The surface this binder covers is a mostly helical patch, edged by loops, on an acid phosphatase from the banana family, Musaceae. It mixes histidines and aliphatic side chains with a few charged groups. The binder is a nanobody, and residues are numbered sequentially along each chain rather than by an antibody convention. All structures and binding effects described here are computed, and none has been measured.

Target: MMRTRVVLLFLGFYIGLVAGDWNILGFMGSKREEDKAVTAGRKNYCESWRMNVELNNIRGFEVVPGECVDYVGRYVTSTQYEVDVQFAAEEVILFLAHTFQLGGDGKDAWVFDVNDVLLSTVPYYQQRQFGGMKRNASAFEAWVKEADAPAVAHMVHLFHHIRTRGLKIFILSSRADYLREATVDNLINVGFHGWTELILRSPEDNYSSAETYKAVEREKLVHEGYRLWGIVGSQWSSLGGYTTARRIFKLPNPLYYEY

Starting nanobody: QVQLQESGGGLVQAGGSLRLSCAASGSGFRMQLVGWYRQAPGKQRELLASIEDNGYIEYADSVKDRFTISRDNAKNTVYLQINSLKPEDTAVYYCNSLDYSLERPTNPYWGQGTQVTVSS

Predicted complex (target, then binder):
């Protein structure tokens, strides 16, 4: 047994070493322990997979691995996900408390993404195996047009905390510009208001990636004289590129990967 | 359950003024963040002004010279004074209230709206 996967190792290991453990009761008992071990191994694998997605070690996945769909679904609907978002939001508040000083010229700015930063896509992905199915742009846009996404936990509070500190808020998203009306209605319905600009992607642009698109739009803000104190994003493509901010904050998002 | 009621709308000539009120029913409810919006037929809802329970106020640029938001905590009521009205201010005016606490974010509570009609 020189090469084995955790799940196959459990089965191969039991069969190879416990060939004498094979009476009906012993086999049924061993099978139950094997099933528990397989389940624990799968949980550990999927936890590690999710962590390495967030560490940016796993990049460019088209779908959530099939064996991890149930794990990812439980995570994004859990109290643990809410606590993970809360930690990031509290770190933003601490950063502002310790570092931010209002300039008084109206040029201090903060950038938020939309998807899985302000508006949750979990209800959409719940119908699509929590990321286990390939992307369908038409289906996603139809869902966006319903304007019925919930707010991401803790983000309404963070948004208004930043607004009342005097920062200008820019919302920068890869959503297509023709989704503007639905996106604005959804943001207002769930408790956001007072942003300086909602920047959506023009259907005429030819950017090769969301990273490039978002970096160019941030560069325009800097050219207009804005100081970008922070970005909150759920994708690494929202946080990097040619033009970025003083600080970046990544929210957990194992559902999809956007370049 | 909390309910918000707008009042003070009506028909007014251009250049006139109205005072809109947003009152919450139900004892013990505190309006933390209140926003005033308007929606003309075929248009999106537009934020006009907001006020926090600590007195922090913001105005949309389109109305900041003509509109004034205020609150009376004893009456649990928020007011929008709308002056120098123009025909383009004709819309249904809505208030909402939000408590944006971290533990249980909820959707805003909305009123049913009050009609403002400005004749030329």
């Amino acid at each position: 047994m020189m090469r084995t996967r955790v799940v196959l190792l459990f089965l191969g290991f039991y069969i190879g070493l416990v060939a004498g453990d094979w009476n009906i009761l012993g086999f049924m008992g061993s099978k139950r322990e094997e099933d528990k071990a397989v389940t624990a191994g799968r949980k550990n694998y999927c936890e590690s997979w999710r962590m390495n997605v967030e560490l940016n070690n796993i990049r460019g996945f088209e779908v959530v691995p099939g064996e991890c769909v149930d794990y990812v679904g439980r995570y994004v609907t859990s109290t643990q996900y809410e606590v993970d978002v809360q930690f990031a939001a509290e770190e933003v508040i601490l950063f502002l408390a310790h570092t931010f000083q209002l300039g008084g010229d109206g040029k201090d700015a903060w950038v938020f993404d939309v998807n899985d930063v302000l508006l949750s896509t979990v209800p959409y992905y719940q119908q699509r195996q929590f990321g286990g199915m390939k992307r369908n742009a038409s289906a996603f846009e139809a869902w966006v047009k319903e304007a019925d996404a919930p707010a991401v936990a803790h983000m309404v509070h963070l948004f208004h905390h930043i607004r009342t500190r005097g920062l200008k808020i820019f919302i920068l998203s890869s959503r297509a510009d023709y989704l503007r009306e639905a996106t604005v209605d959804n943001l207002i319905n769930v408790g956001f208001h007072g942003w300086t600009e909602l920047i959506l992607r023009s259907p005429e642009d030819n950017y090769s990636s969301a990273e490039t698109y978002k970096a160019v739009e941030r560069e325009k803000l800097v050219h207009e004289g804005y100081r970008l104190w922070g970005i909150v994003g759920s994708q690494w493509s929202s946080l990097g590129g040619y033009t970025t901010a003083r600080r970046i904050f990544k929210l957990p998002n194992p559902l999809y990967y956007e370049y | 359950q909390v309910q918000l009621q707008e009042s003070g709308g009506g028909l007014v000539q251009a250049g006139g003024s109205l005072r809109l009120s947003c009152a919450a029913s139900g004892s013990g409810f505190r309006m933390q963040l209140v926003g005033w919006y308007r929606q003309a037929p075929g248009k999106q809802r537009e934020l006009l002004a907001s006020i926090e329970d600590n007195g922090y106020i913001e105005y949309a640029d389109s109305v900041k010279d003509r509109f004034t938001i205020s609150r009376d905590n004893a009456k649990n009521t928020v007011y929008l004074q709308i002056n120098s009205l123009k025909p383009e201010d004709t819309a249904v005016y809505y208030c909402n209230s939000l408590d944006y606490s971290l533990e249980r974010p909820t959707n805003p509570y909305w009123g049913q709206g009050t009609q403002v009609t400005v004749s030329s």

At the start, the binder's framework residues Y37, Q44, R45, L47 and W110 cover target residues from E181 to H193, with R45 forming a salt bridge to D185. In CDR1, L33 lies against the target's H160 and H193. CDR2 meets R163 and T164, while CDR3 spans V156, H157, H160, V190 and G191. Each round mutates the template, the best design so far, which is initially this nanobody.

## Round 1: L33D/P108M

The L33D/P108M variant's engagement with the target likely fades sharply. In the template, L33 rests on the target's H160 and H193, and CDR3's P108 on V190 and G191. The variant cannot be placed reliably, so its contacts are unknown. Burying aspartate may be costly, and flexible methionine may fit poorly where proline sat.

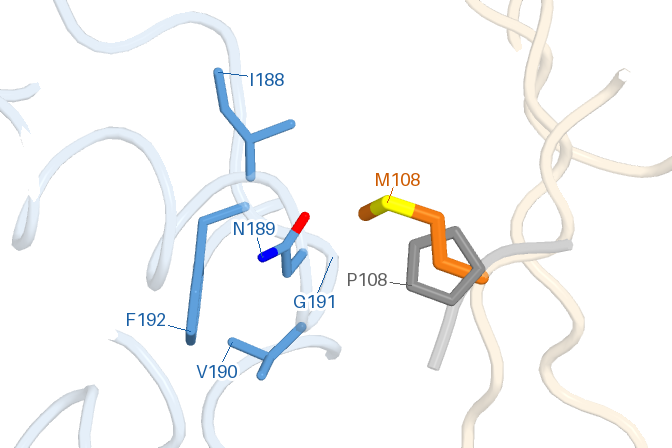
P108M, laid onto the template's pose, near target residues I188 to F192, with the old side chain gray, the new one orange and the target's residues blue. Throughout, dashed lines are the polar contacts of just the one model drawn; a bond that most other predictions lack is treated as absent in the text.

## Round 2: E52P/Y100F

Against the target, E52P/Y100F makes for a far worse predicted binder, with no trustworthy pose. Proline removes the charge that pairs CDR2's E52 with the target's R163, and could distort the loop. Phenylalanine keeps the ring that CDR3's Y100 lays against V156, H157 and H160. It looks the milder change, but the two are not tested separately.

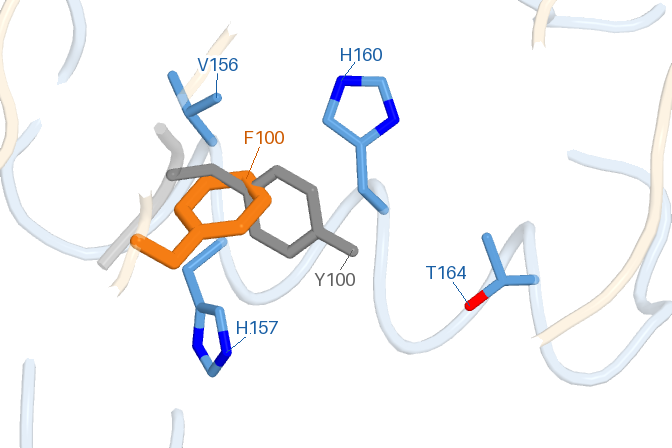
Y100F with target residues V156, H157, H160 and T164.

## Round 3: Y100R/N107E

Should Y100R/N107E be adopted, the target is expected to be held much more weakly. The binder's N107 only grazes the target's N189 and V190, whereas Y100 makes broad contact. No dependable pose emerges, though exchanging an aromatic ring for a flexible, charged chain is a plausible cause.

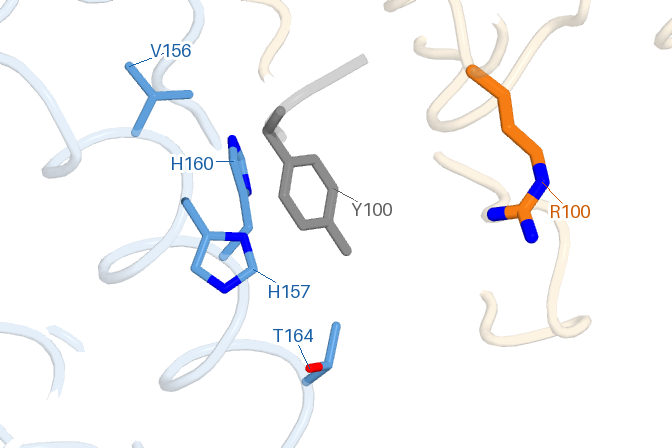
Y100R, laid onto the template's pose, with target residues V156, H157, H160 and T164.

## Round 4: Y100V/P108Q

Compared with the template, Y100V/P108Q is predicted to bind more weakly. V100 touches only the target's H157, without the backbone hydrogen bond Y100 made there. Q108 trades packing against V190 and G191 for a hydrogen bond to the backbone of N189. The binder's L98, L102 and T106 pick up H160, E90 and V156 respectively, apparently without making up the loss.

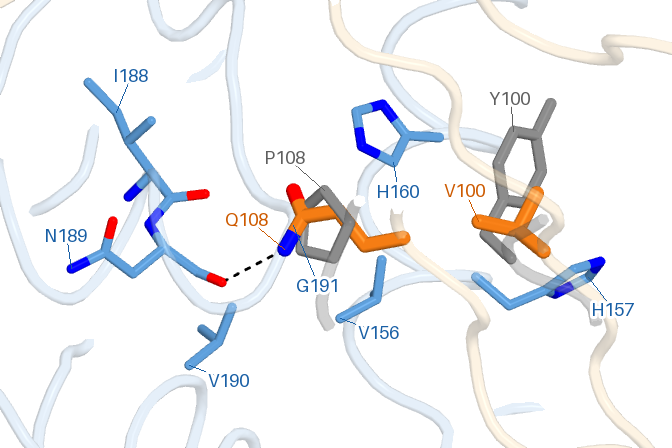
Y100V/P108Q with target residues V156, H157, H160 and I188 to G191.

## Round 5: Y56L/Y100T

With Y56L/Y100T, engagement with the target likely weakens. In CDR2, leucine still meets the target's T164, as tyrosine did. T100 keeps the backbone hydrogen bond to H157 and the contact with H160, but no longer packs against H157 or V156, the latter now reached by the binder's L98. Smaller side chains may cover this helix less completely than the rings.

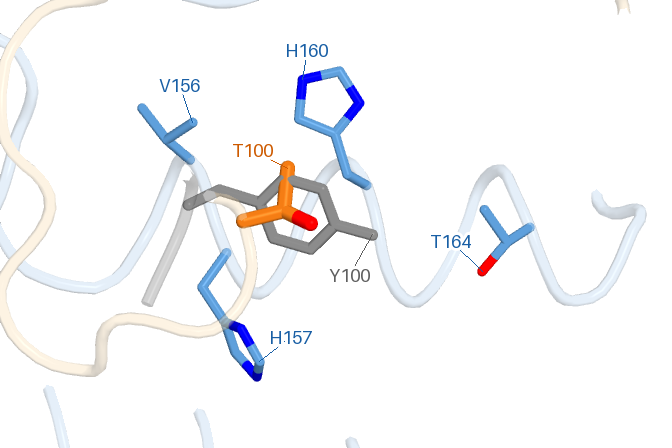
Y100T with target residues V156, H157, H160 and T164.

## Round 6: L33R/Y100E

L33R/Y100E makes for a much poorer binder in the prediction. Both original side chains lean on the target's H160, and both replacements are charged. The pose is too uncertain to interpret, but charged groups pay to shed their water, and this site may offer little in return.

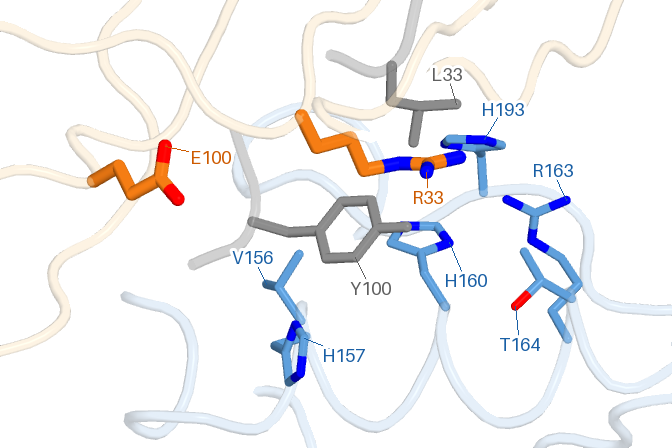
L33R/Y100E with target residues V156, H157, H160, R163, T164 and H193.

## Round 7: L98R/Y100M

With L98R/Y100M in place, the modelled hold on the target is far weaker, and no reliable pose is found. CDR3's L98 sits against the target's G191. Glycine lets a neighbor approach the backbone closely, which may leave little room for arginine. Methionine keeps position 100 hydrophobic but lacks a flat face for the histidines.

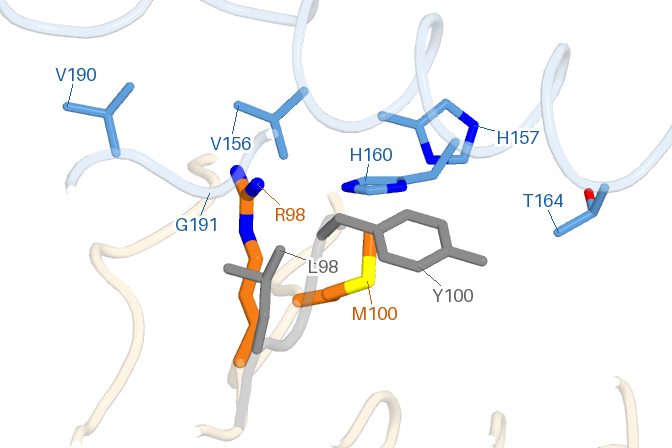
L98R/Y100M, laid onto the template's pose, with target residues V156, H157, H160, T164, V190 and G191.

## Round 8: L98F/P108H

Set beside the template, L98F/P108H is predicted to bind far more weakly. The binder's L98 and P108 both touch the target's G191, and each becomes an aromatic residue. Crowding is a reasonable guess, though the variant's placement is too uncertain to show it. The starting nanobody remains the template.

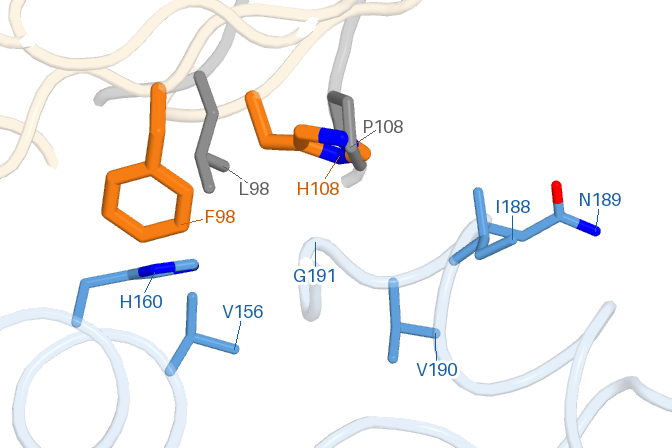
L98F/P108H with target residues V156, H160 and I188 to G191.

## Round 9: L102T/P108V

The L102T/P108V variant's engagement with the target likely intensifies. V108 preserves proline's contacts with the target's V190 and G191, while T102 in CDR3 gives up leucine's contact with H157. Elsewhere, the binder's S50 gains H193, E52 gains T164 and T106 gains V156, although Y100 loses its backbone hydrogen bond to H157.

Compact, nonpolar valine may let the interface settle differently, but neither mutation can be credited alone. Both are carried into the new template.

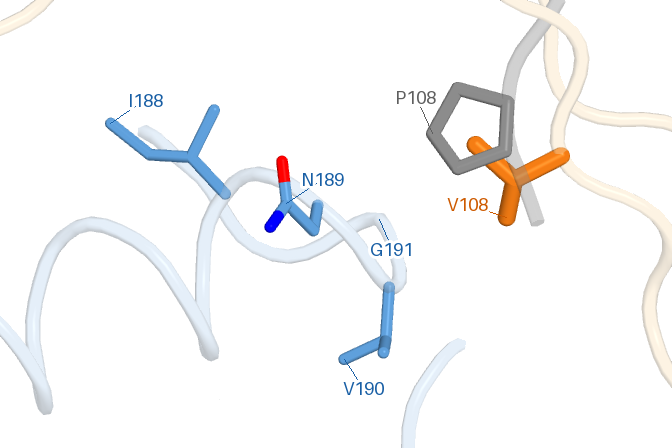
P108V with target residues I188 to G191.

## Round 10: Y56F/E103Y

Against the target, Y56F/E103Y leaves predicted binding about unchanged. F56 keeps the contact with the target's T164, suggesting that the hydroxyl is dispensable. In CDR3, E103 had no lasting contact, whereas Y103 rests against Q86 and forms a backbone hydrogen bond with H154. The binder's Y100 also regains its bond to H157. These additions bring no clear benefit, and the template stays.

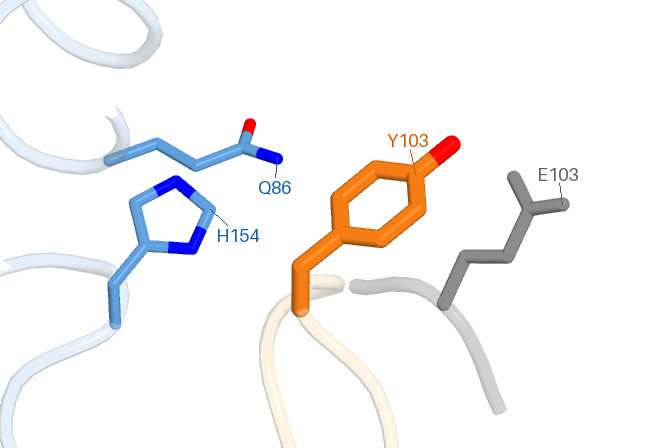
E103Y with target residues Q86 and H154, the old binder laid onto the new pose.

## Round 11: Y56A/T106W

Should Y56A/T106W be adopted, the predicted grip on the target will be much looser. Alanine falls short of the target's T164. W106 adds H157 to threonine's contact with V156, but the binder's R45 loses its salt bridge and hydrogen bond to D185, and S50 leaves H193. These distant losses suggest a shifted binder, whether from the added bulk or the missing ring.

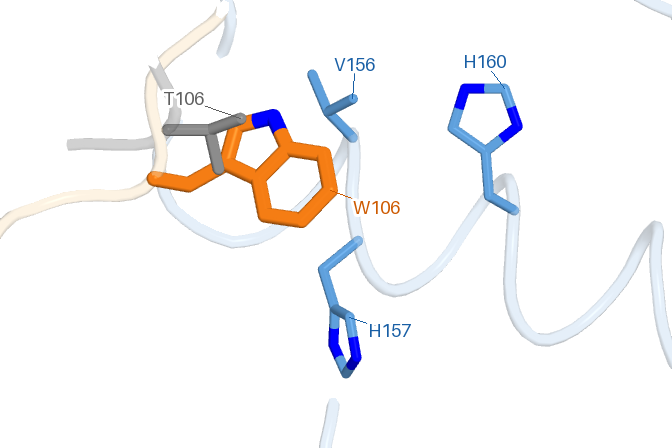
T106W with target residues V156, H157 and H160.

## Round 12: E52L/R104N

Relative to the template, E52L/R104N is expected to bind far less tightly. L52 still touches the target's T164 but cannot form a salt bridge with R163. In CDR3, R104 only brushed H154, and asparagine makes no sustained contact. The lost charge pair is the likelier cause, consistent with E52P in round 2.

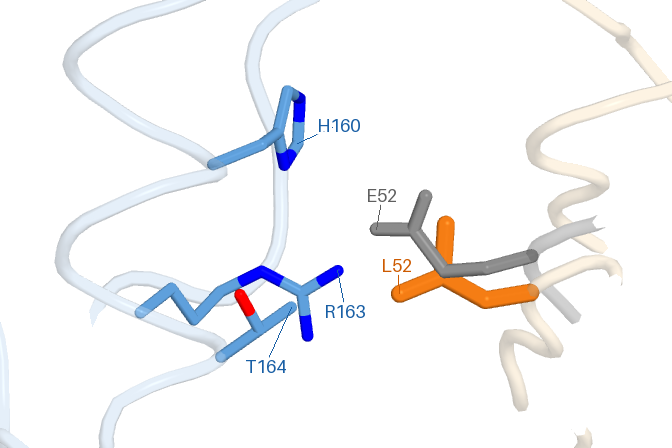
E52L with target residues H160, R163 and T164.

## Round 13: S50G/T106S

Engagement likely drops steeply with S50G/T106S. Glycine removes CDR2's S50 contact with the target's H193, while S106 still reaches V156. The binder's E58 gains a hydrogen bond to H193 but stops packing against R163, E52 leaves T164, and R45 loses its hydrogen bond to the D185 backbone. Even small side chains may help keep their neighbors in position.

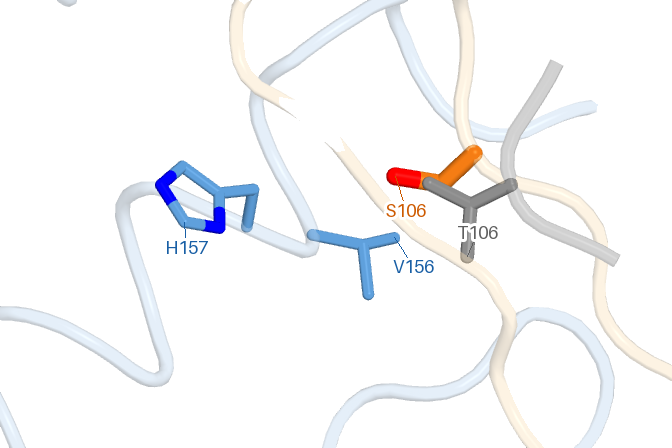
T106S with target residues V156 and H157.

## Round 14: L98Q/Y100D

L98Q/Y100D gives a far worse computed binder, whose position on the target is unresolved. In the template, L98 covers the target's G191, and Y100 lies against H157 and H160. Polar glutamine and short, charged aspartate are probably poor substitutes where close packing is needed.

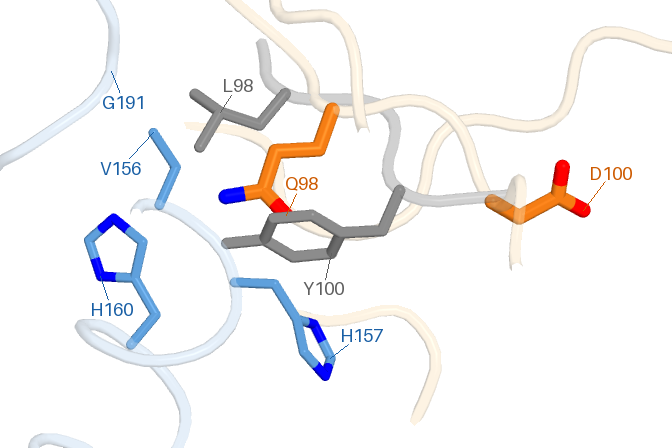
L98Q/Y100D with target residues V156, H157, H160 and G191.

## Round 15: L33S/Y56I

If L33S/Y56I is adopted, the target is predicted to be held far more weakly. Serine loses leucine's contacts with the target's H160 and H193. I56 still meets T164, but the binder's E58 no longer packs against R163. An unfilled space between the histidines could explain the decline, as could the loss of the ring at 56.

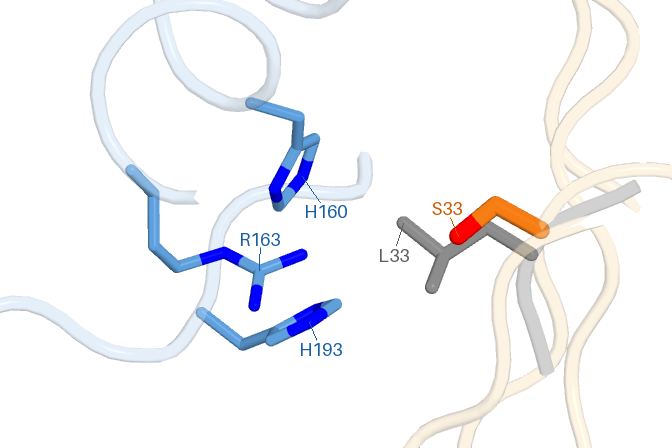
L33S with target residues H160, R163 and H193.

## Round 16: L98I/T102L

Against the template, L98I/T102L is predicted to bind more tightly. Isoleucine keeps the contact with the target's G191, changing shape at the same size. Restoring leucine at 102 recovers the packing against H157 and adds a backbone hydrogen bond with H154, while the binder's W110 loses a hydrogen bond to the N189 backbone. Either mutation could supply the gain, and both are kept.

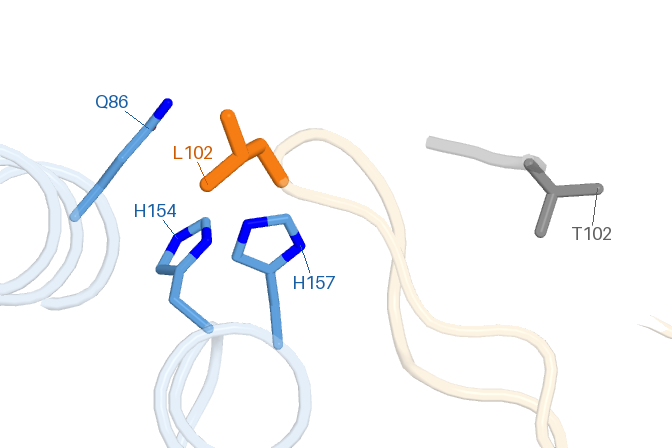
T102L with target residues Q86, H154 and H157, the old binder laid onto the new pose.

## The resulting design

The round 16 variant is the best overall, with a confidently modelled interface and much stronger predicted binding than the start. Since position 102 has returned to leucine, it differs from the starting nanobody only by L98I/P108V.

Final nanobody: QVQLQESGGGLVQAGGSLRLSCAASGSGFRMQLVGWYRQAPGKQRELLASIEDNGYIEYADSVKDRFTISRDNAKNTVYLQINSLKPEDTAVYYCNSIDYSLERPTNVYWGQGTQVTVSS

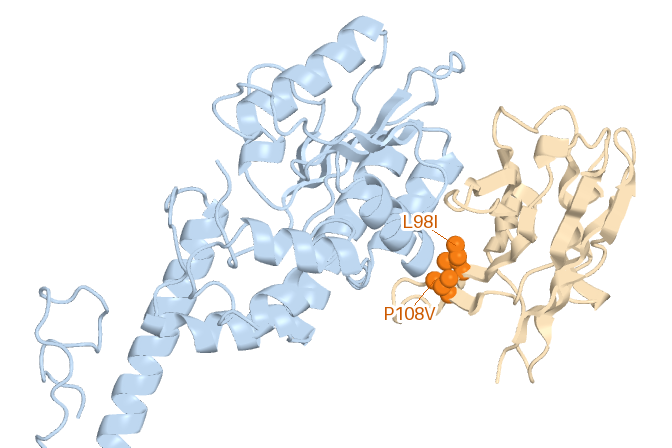
The whole final complex, with the target pale blue, the binder pale orange and the side chains that differ from the start as orange spheres.

## What the target wants

Because mutations come in pairs, preferences at single positions are inferences. The predictions favor medium-sized aliphatic side chains at the binder's 98 and 108, beside the target's G191 and V190, with isoleucine and valine the best combination seen. They favor L33 against H160 and H193, Y100 against H157 and H160, and probably L102 beside H157.

In CDR2, the predictions favor acidic E52 and E58 facing the target's R163, an aromatic ring at 56 over T164, and S50 beside H193. T106 is worth keeping against V156. The framework's Y37, Q44, R45, L47 and W110 cover the region around D185, I188 and H193, though none is tested by mutation.

The changes to avoid, by these predictions, are charged or polar replacements at 33 and 98, larger side chains at 98 and 108, loss of the charge at 52, and replacement of Y100, which loses in every pairing tried. Added contacts at the edge offer little unless this central fit is preserved.